The binder covers a largely helical surface near the amino terminus of a reverse transcriptase domain-containing protein from Endopterygota. Leucines and isoleucines form a hydrophobic strip there, bordered by a loop rich in polar residues.

Target sequence: MARTATAKLIKIWKDRTITRNTKLRLVNALIFPIATYAAETWTLKKIDRSKIEAFEMWVYRRILRVSWTEHRTNLSILEELHIKDRLLKKVNQAYLTYFGHIARRTGTMELLVVEGKVEGRRPRGRSPIRWVDQMKSLVGKSLHEAVHTAQDRSQWRQQTNII

Starting binder, a 63-residue minibinder: DEEEDEEDEEMREKMLEMIGELVDQAKSMGVPISVVKRGALNLKDDKKLAERAIEIVEEKYNQ

Folding the sequences together gives this model.
Amino acid sequence: MARTATAKLIKIWKDRTITRNTKLRLVNALIFPIATYAAETWTLKKIDRSKIEAFEMWVYRRILRVSWTEHRTNLSILEELHIKDRLLKKVNQAYLTYFGHIARRTGTMELLVVEGKVEGRRPRGRSPIRWVDQMKSLVGKSLHEAVHTAQDRSQWRQQTNII
Amino acid sequence: DEEEDEEDEEMREKMLEMIGELVDQAKSMGVPISVVKRGALNLKDDKKLAERAIEIVEEKYNQ
């Protein structure tokens, strides 16, 4: 749903005689953040990650005006545009920032209780067990360790920047 | 550099037109104004562009 609306967002971007660097500035400042807003609250499955990467490449191909008939590889597109940080990395960083906010407000014990309670049933609009599993996968810490680290905003920011 | 400034202003106007269209789409999608404003602020390498972009966001969201 949000992913489908994300694809439609790029349709309104009119192609003008604007440099590719200028188009990249617009994409990084507005298009990608708009397309991925609130994604930090979702539990991203493999298919969701693939859709984010496909959208990213679709945008880049539009900037370069590469048609599907040219058979360019994604790697060659990324190299031509000098892309350093992939969109999924930015989404994961936003997720970890949001996790830090939650951890500072609710504390370790409350997050542990929510994790245990969700295993057998689901609250409306949330999946804390799988949602938290993303943090464990990204930073390689237990929930308790991560919540402890998150209490120090500066230390947590360093953690989110190195992923 | 005055000629480069004039060309920079023309490019800025083209970017602002595209930004306006993106803001209209974001509003129709229900994207909060704060998200779009933060995006406009990330254009800070060109302060004139960022300031004008924020004005566009506020104008369109207040309609």

The binder's first helix lies along the strip, while its second helix and the connecting loop reach the target's Ala29 and Tyr37. All structures and binding effects described here are computed, not measured. Every replacement is made in the binder, on the running best, which begins as the starting sequence.

## Design 1: E17Q and P32F

Binder Glu17, in the first helix, has no steady target contact, while Pro32, in the connecting loop, rests against target Tyr37. Together the mutations severely compromise predicted affinity, and no reliable complex emerges. Losing proline's rigidity may unsettle the loop, but the two effects cannot be separated.

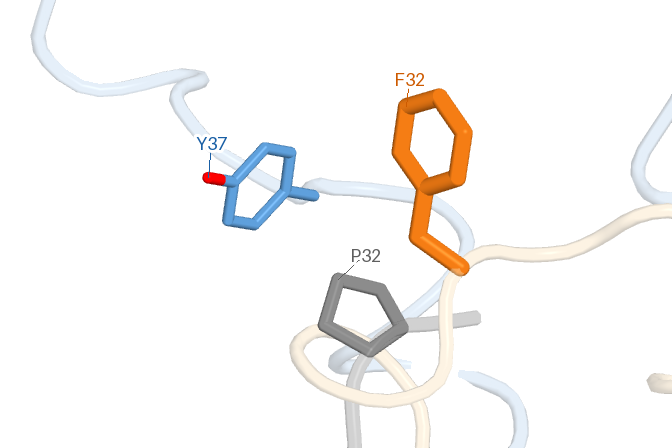
P32F beside target Tyr37, with the old side chain gray, the new one orange and target residues blue. Each close-up shows one of several predicted models, with close polar atoms joined by dashes; the text counts only contacts that most of the models share.

## Design 2: M11L

Binder Met11, in the first helix, packs against target Ile18. For the M11L variant, predicted affinity holds steady. Leucine keeps the contact, suggesting that either hydrophobic side chain serves. Met11 stays.

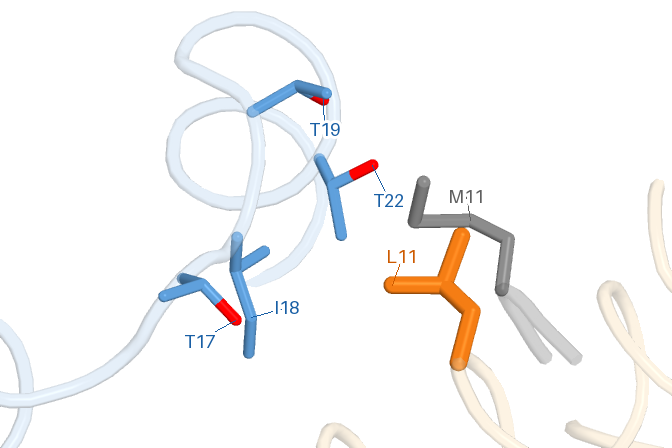
M11L near target Thr17, Ile18, Thr19 and Thr22.

## Design 3: E17D

This replacement shortens binder Glu17, which has no lasting target contact, and keeps its charge. The predicted consequence is preserved binding. Aspartate finds no partner either, which probably explains the indifference, and it is not adopted.

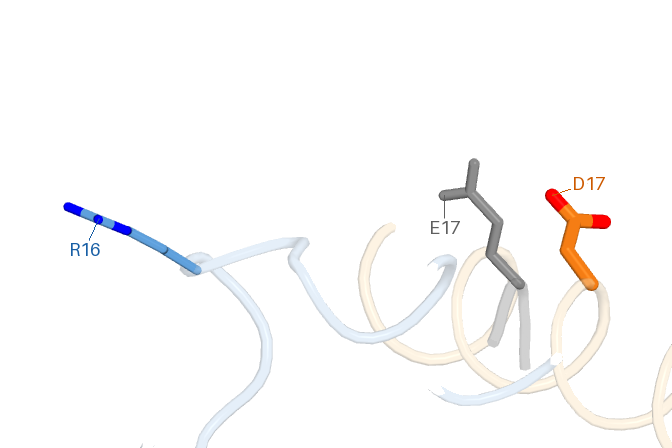
E17D with target Arg16.

## Design 4: A40E

Binder Ala40, in the second helix, only grazes target Leu30. With A40E, predicted binding goes down sharply, and the binder cannot be placed with confidence. A larger, charged side chain probably fits poorly beside the hydrophobic strip. Ala40 stays.

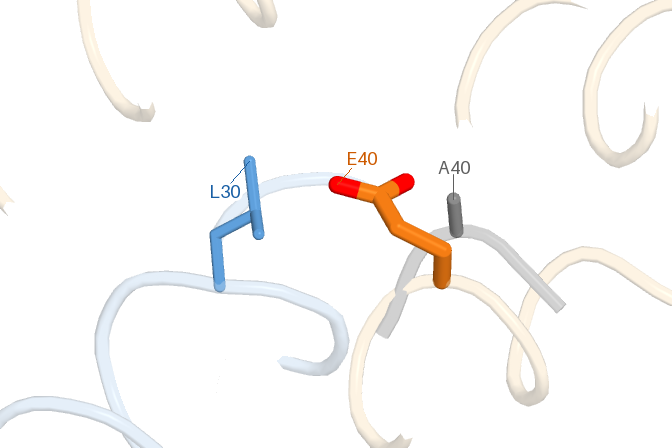
A40E beside target Leu30.

## Design 5: I19L

Binder Ile19, in the first helix, lies against target Leu26 and Leu30. For the I19L variant, the predicted strength of binding shrinks drastically, leaving no dependable pose. Leucine is equally large but branches differently, so exact shape may matter, either against the target or within the binder. Ile19 stays.

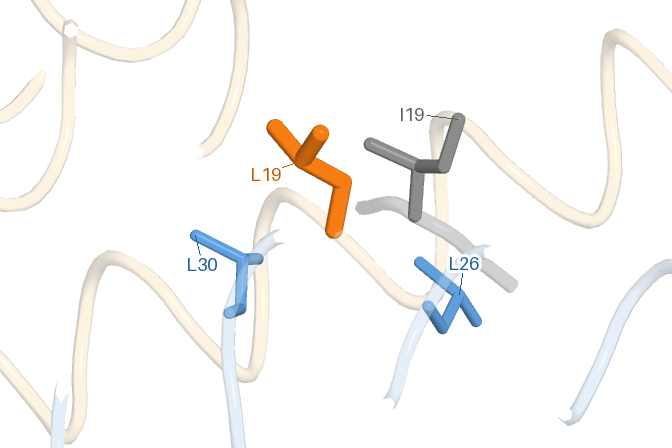
I19L with target Leu26 and Leu30.

## Design 6: E21Q and V31E

Binder Glu21, in the first helix, has no steady contact, and Val31, in the connecting loop, packs against target Tyr37. These mutations badly compromise predicted affinity, and the pose becomes uncertain. A carboxylate at a hydrophobic contact is the likelier cause, though neither replacement is tested alone. Both are dropped.

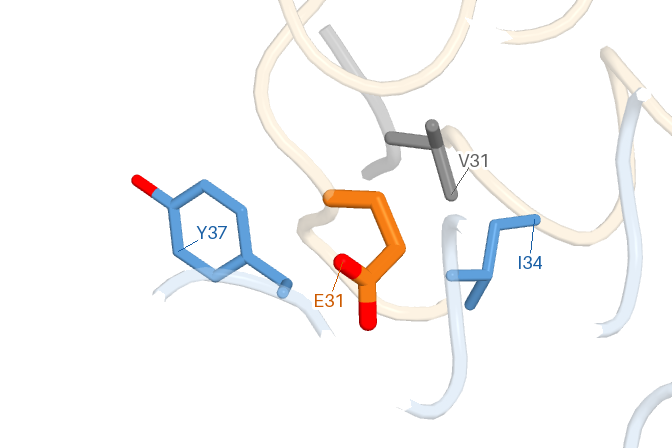
V31E near target Ile34 and Tyr37.

## Design 7: L22Y

Binder Leu22, in the first helix, nestles among target Leu9, Leu30 and Ile31. For the L22Y variant, predicted affinity declines steeply, with no convincing complex. The site may be too closely fitted to accept an aromatic ring. Leu22 stays.

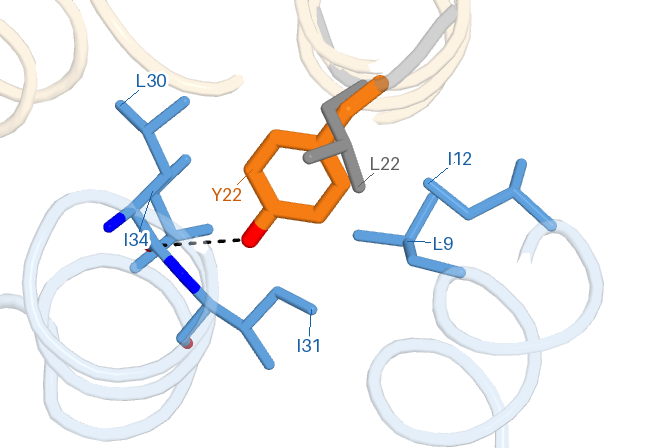
L22Y among target Leu9, Ile12, Leu30, Ile31 and Ile34.

## Design 8: E17R

This replacement reverses the charge of binder Glu17, which lacks a steady partner. The computed consequence is preserved binding. Arginine also makes no lasting contact, although binder Glu21 now touches target Ile12. Position 17 seems indifferent to charge, and the running best is unchanged.

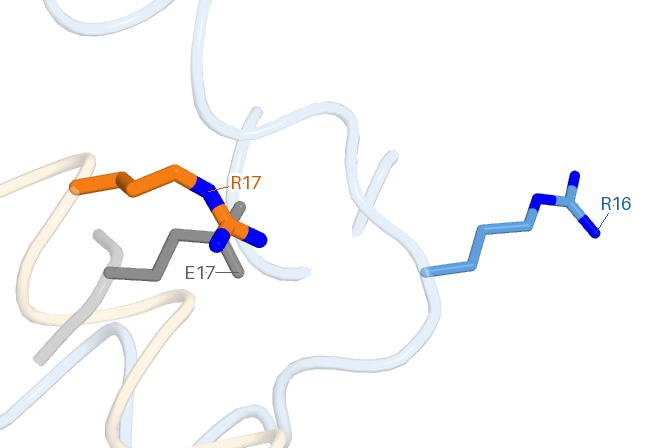
E17R with target Arg16.

## Design 9: K14R

Binder Lys14, in the first helix, hydrogen-bonds to target Thr17 and packs against Ile18. With K14R, predicted binding goes down. Arginine keeps the hydrogen bond but loses the Ile18 contact, which may outweigh new packing between binder Asn42 and target Ala29. Lys14 stays.

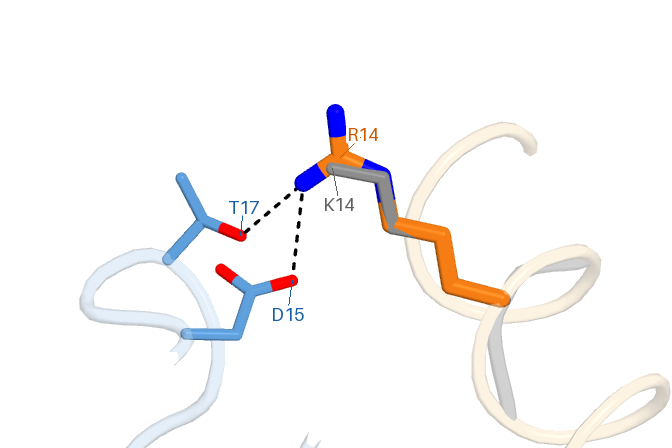
K14R with target Asp15 and Thr17, the old binder superimposed on the new pose.

## Design 10: L22F

Phenylalanine replaces binder Leu22, which contacts target Leu9, Leu30 and Ile31. For this variant, the predicted strength of binding shrinks greatly, and no trustworthy pose remains. Since phenylalanine lacks tyrosine's hydroxyl, the ring's bulk or shape is the likely problem for both. Leu22 stays.

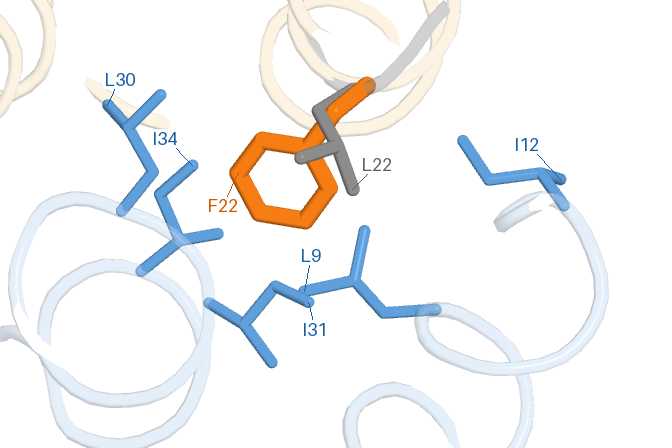
L22F among target Leu9, Ile12, Leu30, Ile31 and Ile34, the variant superimposed on the earlier pose.

## Design 11: G30V

Binder Gly30, in the connecting loop, brushes target Tyr37. The G30V mutation compromises predicted affinity. Valine touches Tyr37 just as lightly, so contacts do not explain the loss. The turn may need backbone angles that suit glycine, which is retained.

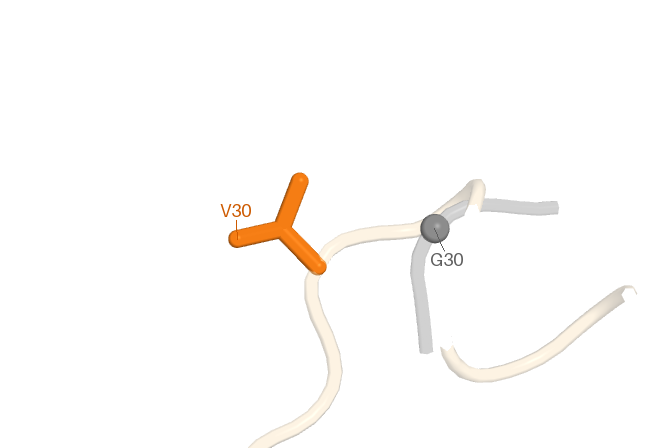
G30V, with no target residue close enough to draw.

## Design 12: Q25R

Binder Gln25, in the first helix, makes glancing contact with target Lys8 and Leu9. For the Q25R variant, predicted affinity declines. Arginine packs against target Ala5, and binder Leu22 gains target Leu26, but the new positive charge settles close to Lys8. Repulsion in that particular placement may be the cost. Gln25 stays.

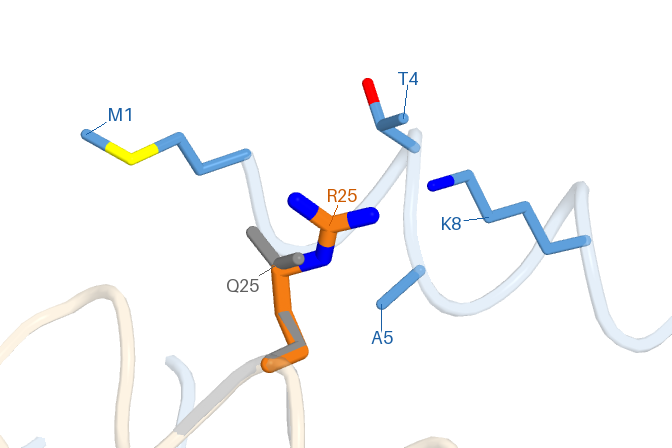
Q25R near target Met1, Thr4, Ala5 and Lys8, the old binder superimposed on the new pose.

## Design 13: L22A

This replacement trims binder Leu22, which packs against target Leu9, Leu30 and Ile31, to a methyl side chain. The predicted consequence is greatly weakened binding, without a settled pose. Alanine probably leaves a cavity. Taken with the aromatic variants, this suggests a site sized for leucine, which stays.

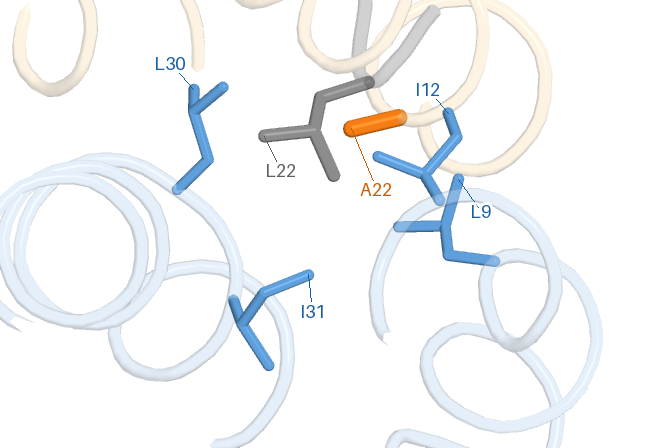
L22A among target Leu9, Ile12, Leu30 and Ile31.

## Design 14: D45Y

Binder Asp45, in the loop after the second helix, has no steady target contact. With D45Y, predicted binding goes up. Tyrosine packs against target Arg25, whose long side chain and flat guanidinium suit an aromatic neighbor, plausibly extending the interface. Binder Lys14 also gains packing with target Asp15, and binder Leu22 with target Leu26. This becomes the running best.

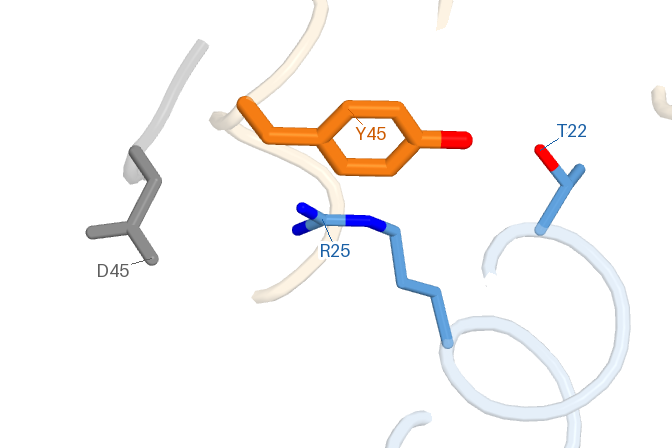
D45Y with target Thr22 and Arg25.

## Design 15: K14R and E21L

In the running best, binder Lys14 packs and forms a salt bridge with target Asp15 and hydrogen-bonds to Thr17, while binder Glu21 touches target Leu9. For the double variant, the predicted strength of binding persists. Arg14 keeps the Asp15 contacts and trades the Thr17 bond for packing against Ile18. Leu21 contacts target Leu9 and Ile12. Gains and losses may cancel, and neither replacement is kept.

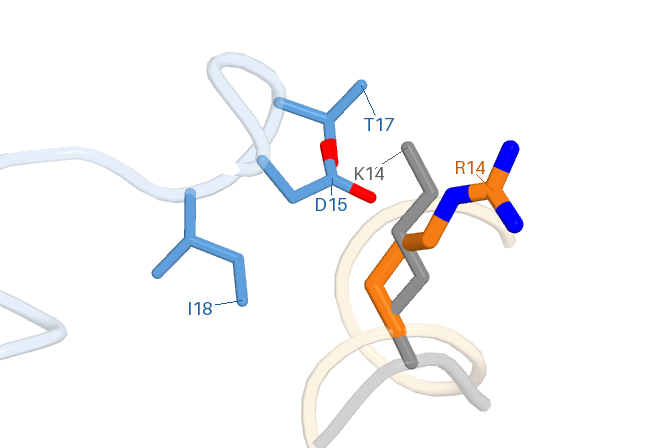
K14R with target Asp15, Thr17 and Ile18.

## Design 16: M11Y and Q25K

Binder Met11 contacts target Ile18, and binder Gln25 now rests against target Ala5. Together the mutations boost predicted affinity. Tyr11 packs against target Thr22 and Lys25 against target Thr6, while binder Met18, Leu22 and Met29 lose contact with target Trp13, Leu9 and Ile34, respectively.

The helix may be settling into a better fit, though neither replacement can take the credit alone. Lysine shows no close approach to target Lys8, unlike the earlier arginine, so a positive charge at position 25 seems acceptable if suitably placed. Both enter the running best.

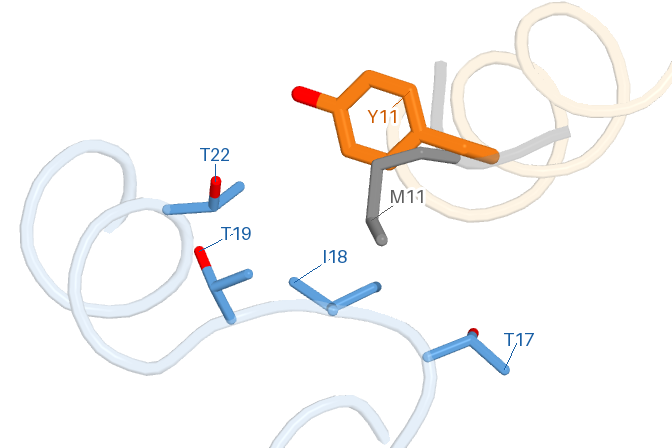
M11Y near target Thr17, Ile18, Thr19 and Thr22.

## Design 17: I19R

Binder Ile19 now packs against target Leu30. For the I19R variant, predicted affinity declines steeply, and no credible pose is found. Burying a charge here is probably costly, though the earlier leucine result suggests that losing isoleucine's shape could be enough. Ile19 stays.

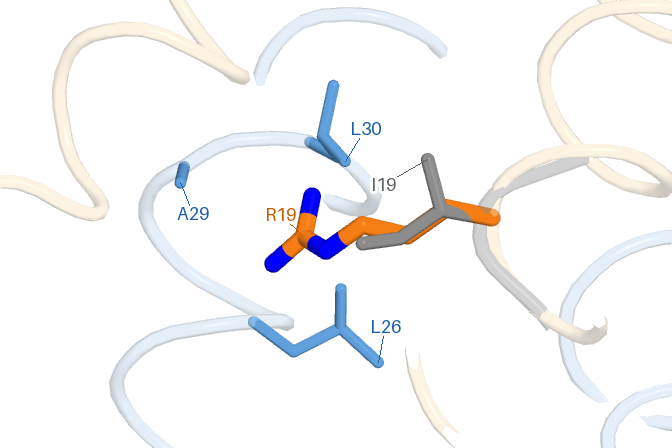
I19R near target Leu26, Ala29 and Leu30, the variant superimposed on the earlier pose.

## Design 18: M18R and I19L

Binder Met18, in the first helix, contacts target Lys11, Ile12 and Ile18, and binder Ile19 contacts target Leu30. The predicted consequence of replacing both is greatly weakened binding, with the complex left uncertain. I19L alone has a similar effect on the starting sequence, so this says little about arginine at position 18. Both are dropped.

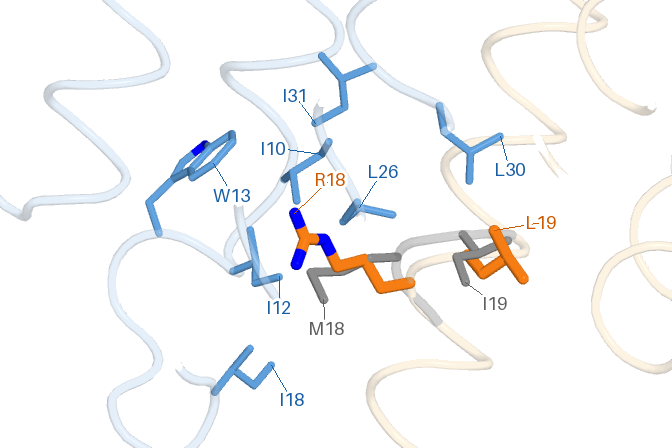
M18R and I19L near target Ile10, Ile12, Trp13, Ile18, Leu26, Leu30 and Ile31, the variant superimposed on the earlier pose.

## Design 19: M18H

Histidine replaces binder Met18, which lies against target Lys11, Ile12 and Ile18. With M18H, predicted binding goes up. His18 keeps those contacts and adds packing and a hydrogen bond with target Asp15. A ring that can do both probably suits this boundary between hydrophobic and polar surface.

Binder Tyr11 also gains packing with target Ile18 and hydrogen bonds to the side chain and backbone of Thr19, while binder Lys14 loses its bond to target Thr17. This becomes the running best.

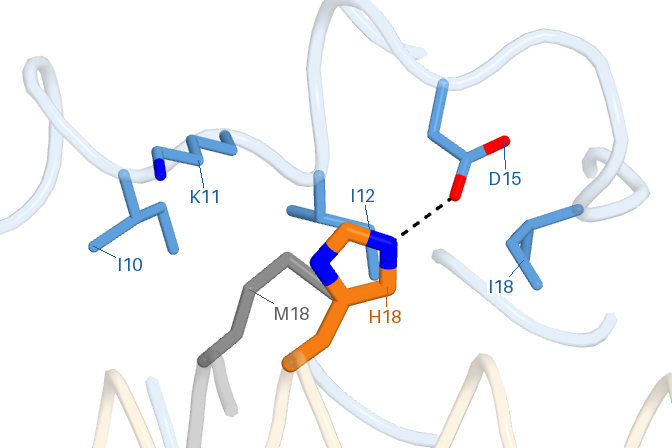
M18H among target Ile10, Lys11, Ile12, Asp15 and Ile18.

## The final binder and what the target favors

Design 19 is the best overall, carrying M11Y, M18H, Q25K and D45Y. It is predicted to bind far better than the starting binder, and its interface is modelled with confidence.

Final sequence: DEEEDEEDEEYREKMLEHIGELVDKAKSMGVPISVVKRGALNLKYDKKLAERAIEIVEEKYNQ

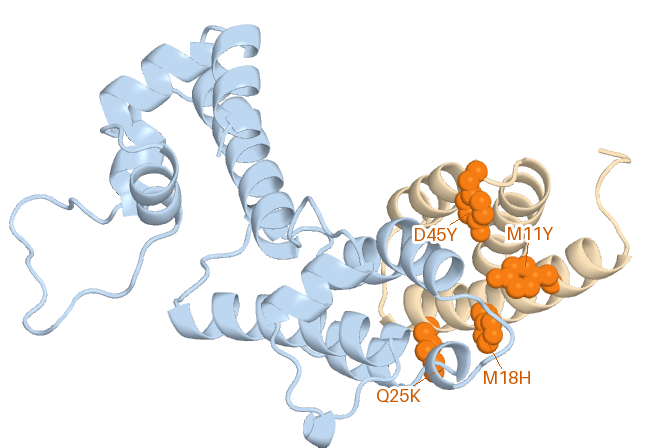
The final complex, with the target pale blue, the binder pale orange and side chains that differ from the start as orange spheres.

The predictions favor closely fitted aliphatic side chains over the hydrophobic strip. Binder Leu22 is central, meeting target Ile10, Leu26, Leu30 and Ile31 in the final model. Binder Met15 and Leu43 also cover target Leu26, Ala26 and Val36 meet target Ile34, and Val31, Pro32 and Val35 gather around target Tyr37. Binder Ile19 appears important too, although it has no steady target contact in the final model.

Along the polar border, the predictions favor side chains that combine packing with polar interactions. Binder His18 hydrogen-bonds to target Asp15, binder Lys14 forms a salt bridge with that same residue, and binder Tyr11 hydrogen-bonds to target Thr19 and Thr22. At the edges, binder Tyr45 supplies a ring for target Arg25, and binder Lys25 lies against target Thr6 and Ile10. Tyr11 and Lys25 are supported only as a pair, while binder position 17 tolerates either charge.

The predictions argue against aromatic rings or alanine at binder position 22, leucine or arginine at 19, glutamate at 40, valine at 30, and a positive charge placed close to target Lys8. Binder Val31 and Pro32 are also best left alone, though the evidence for each comes only from a double replacement.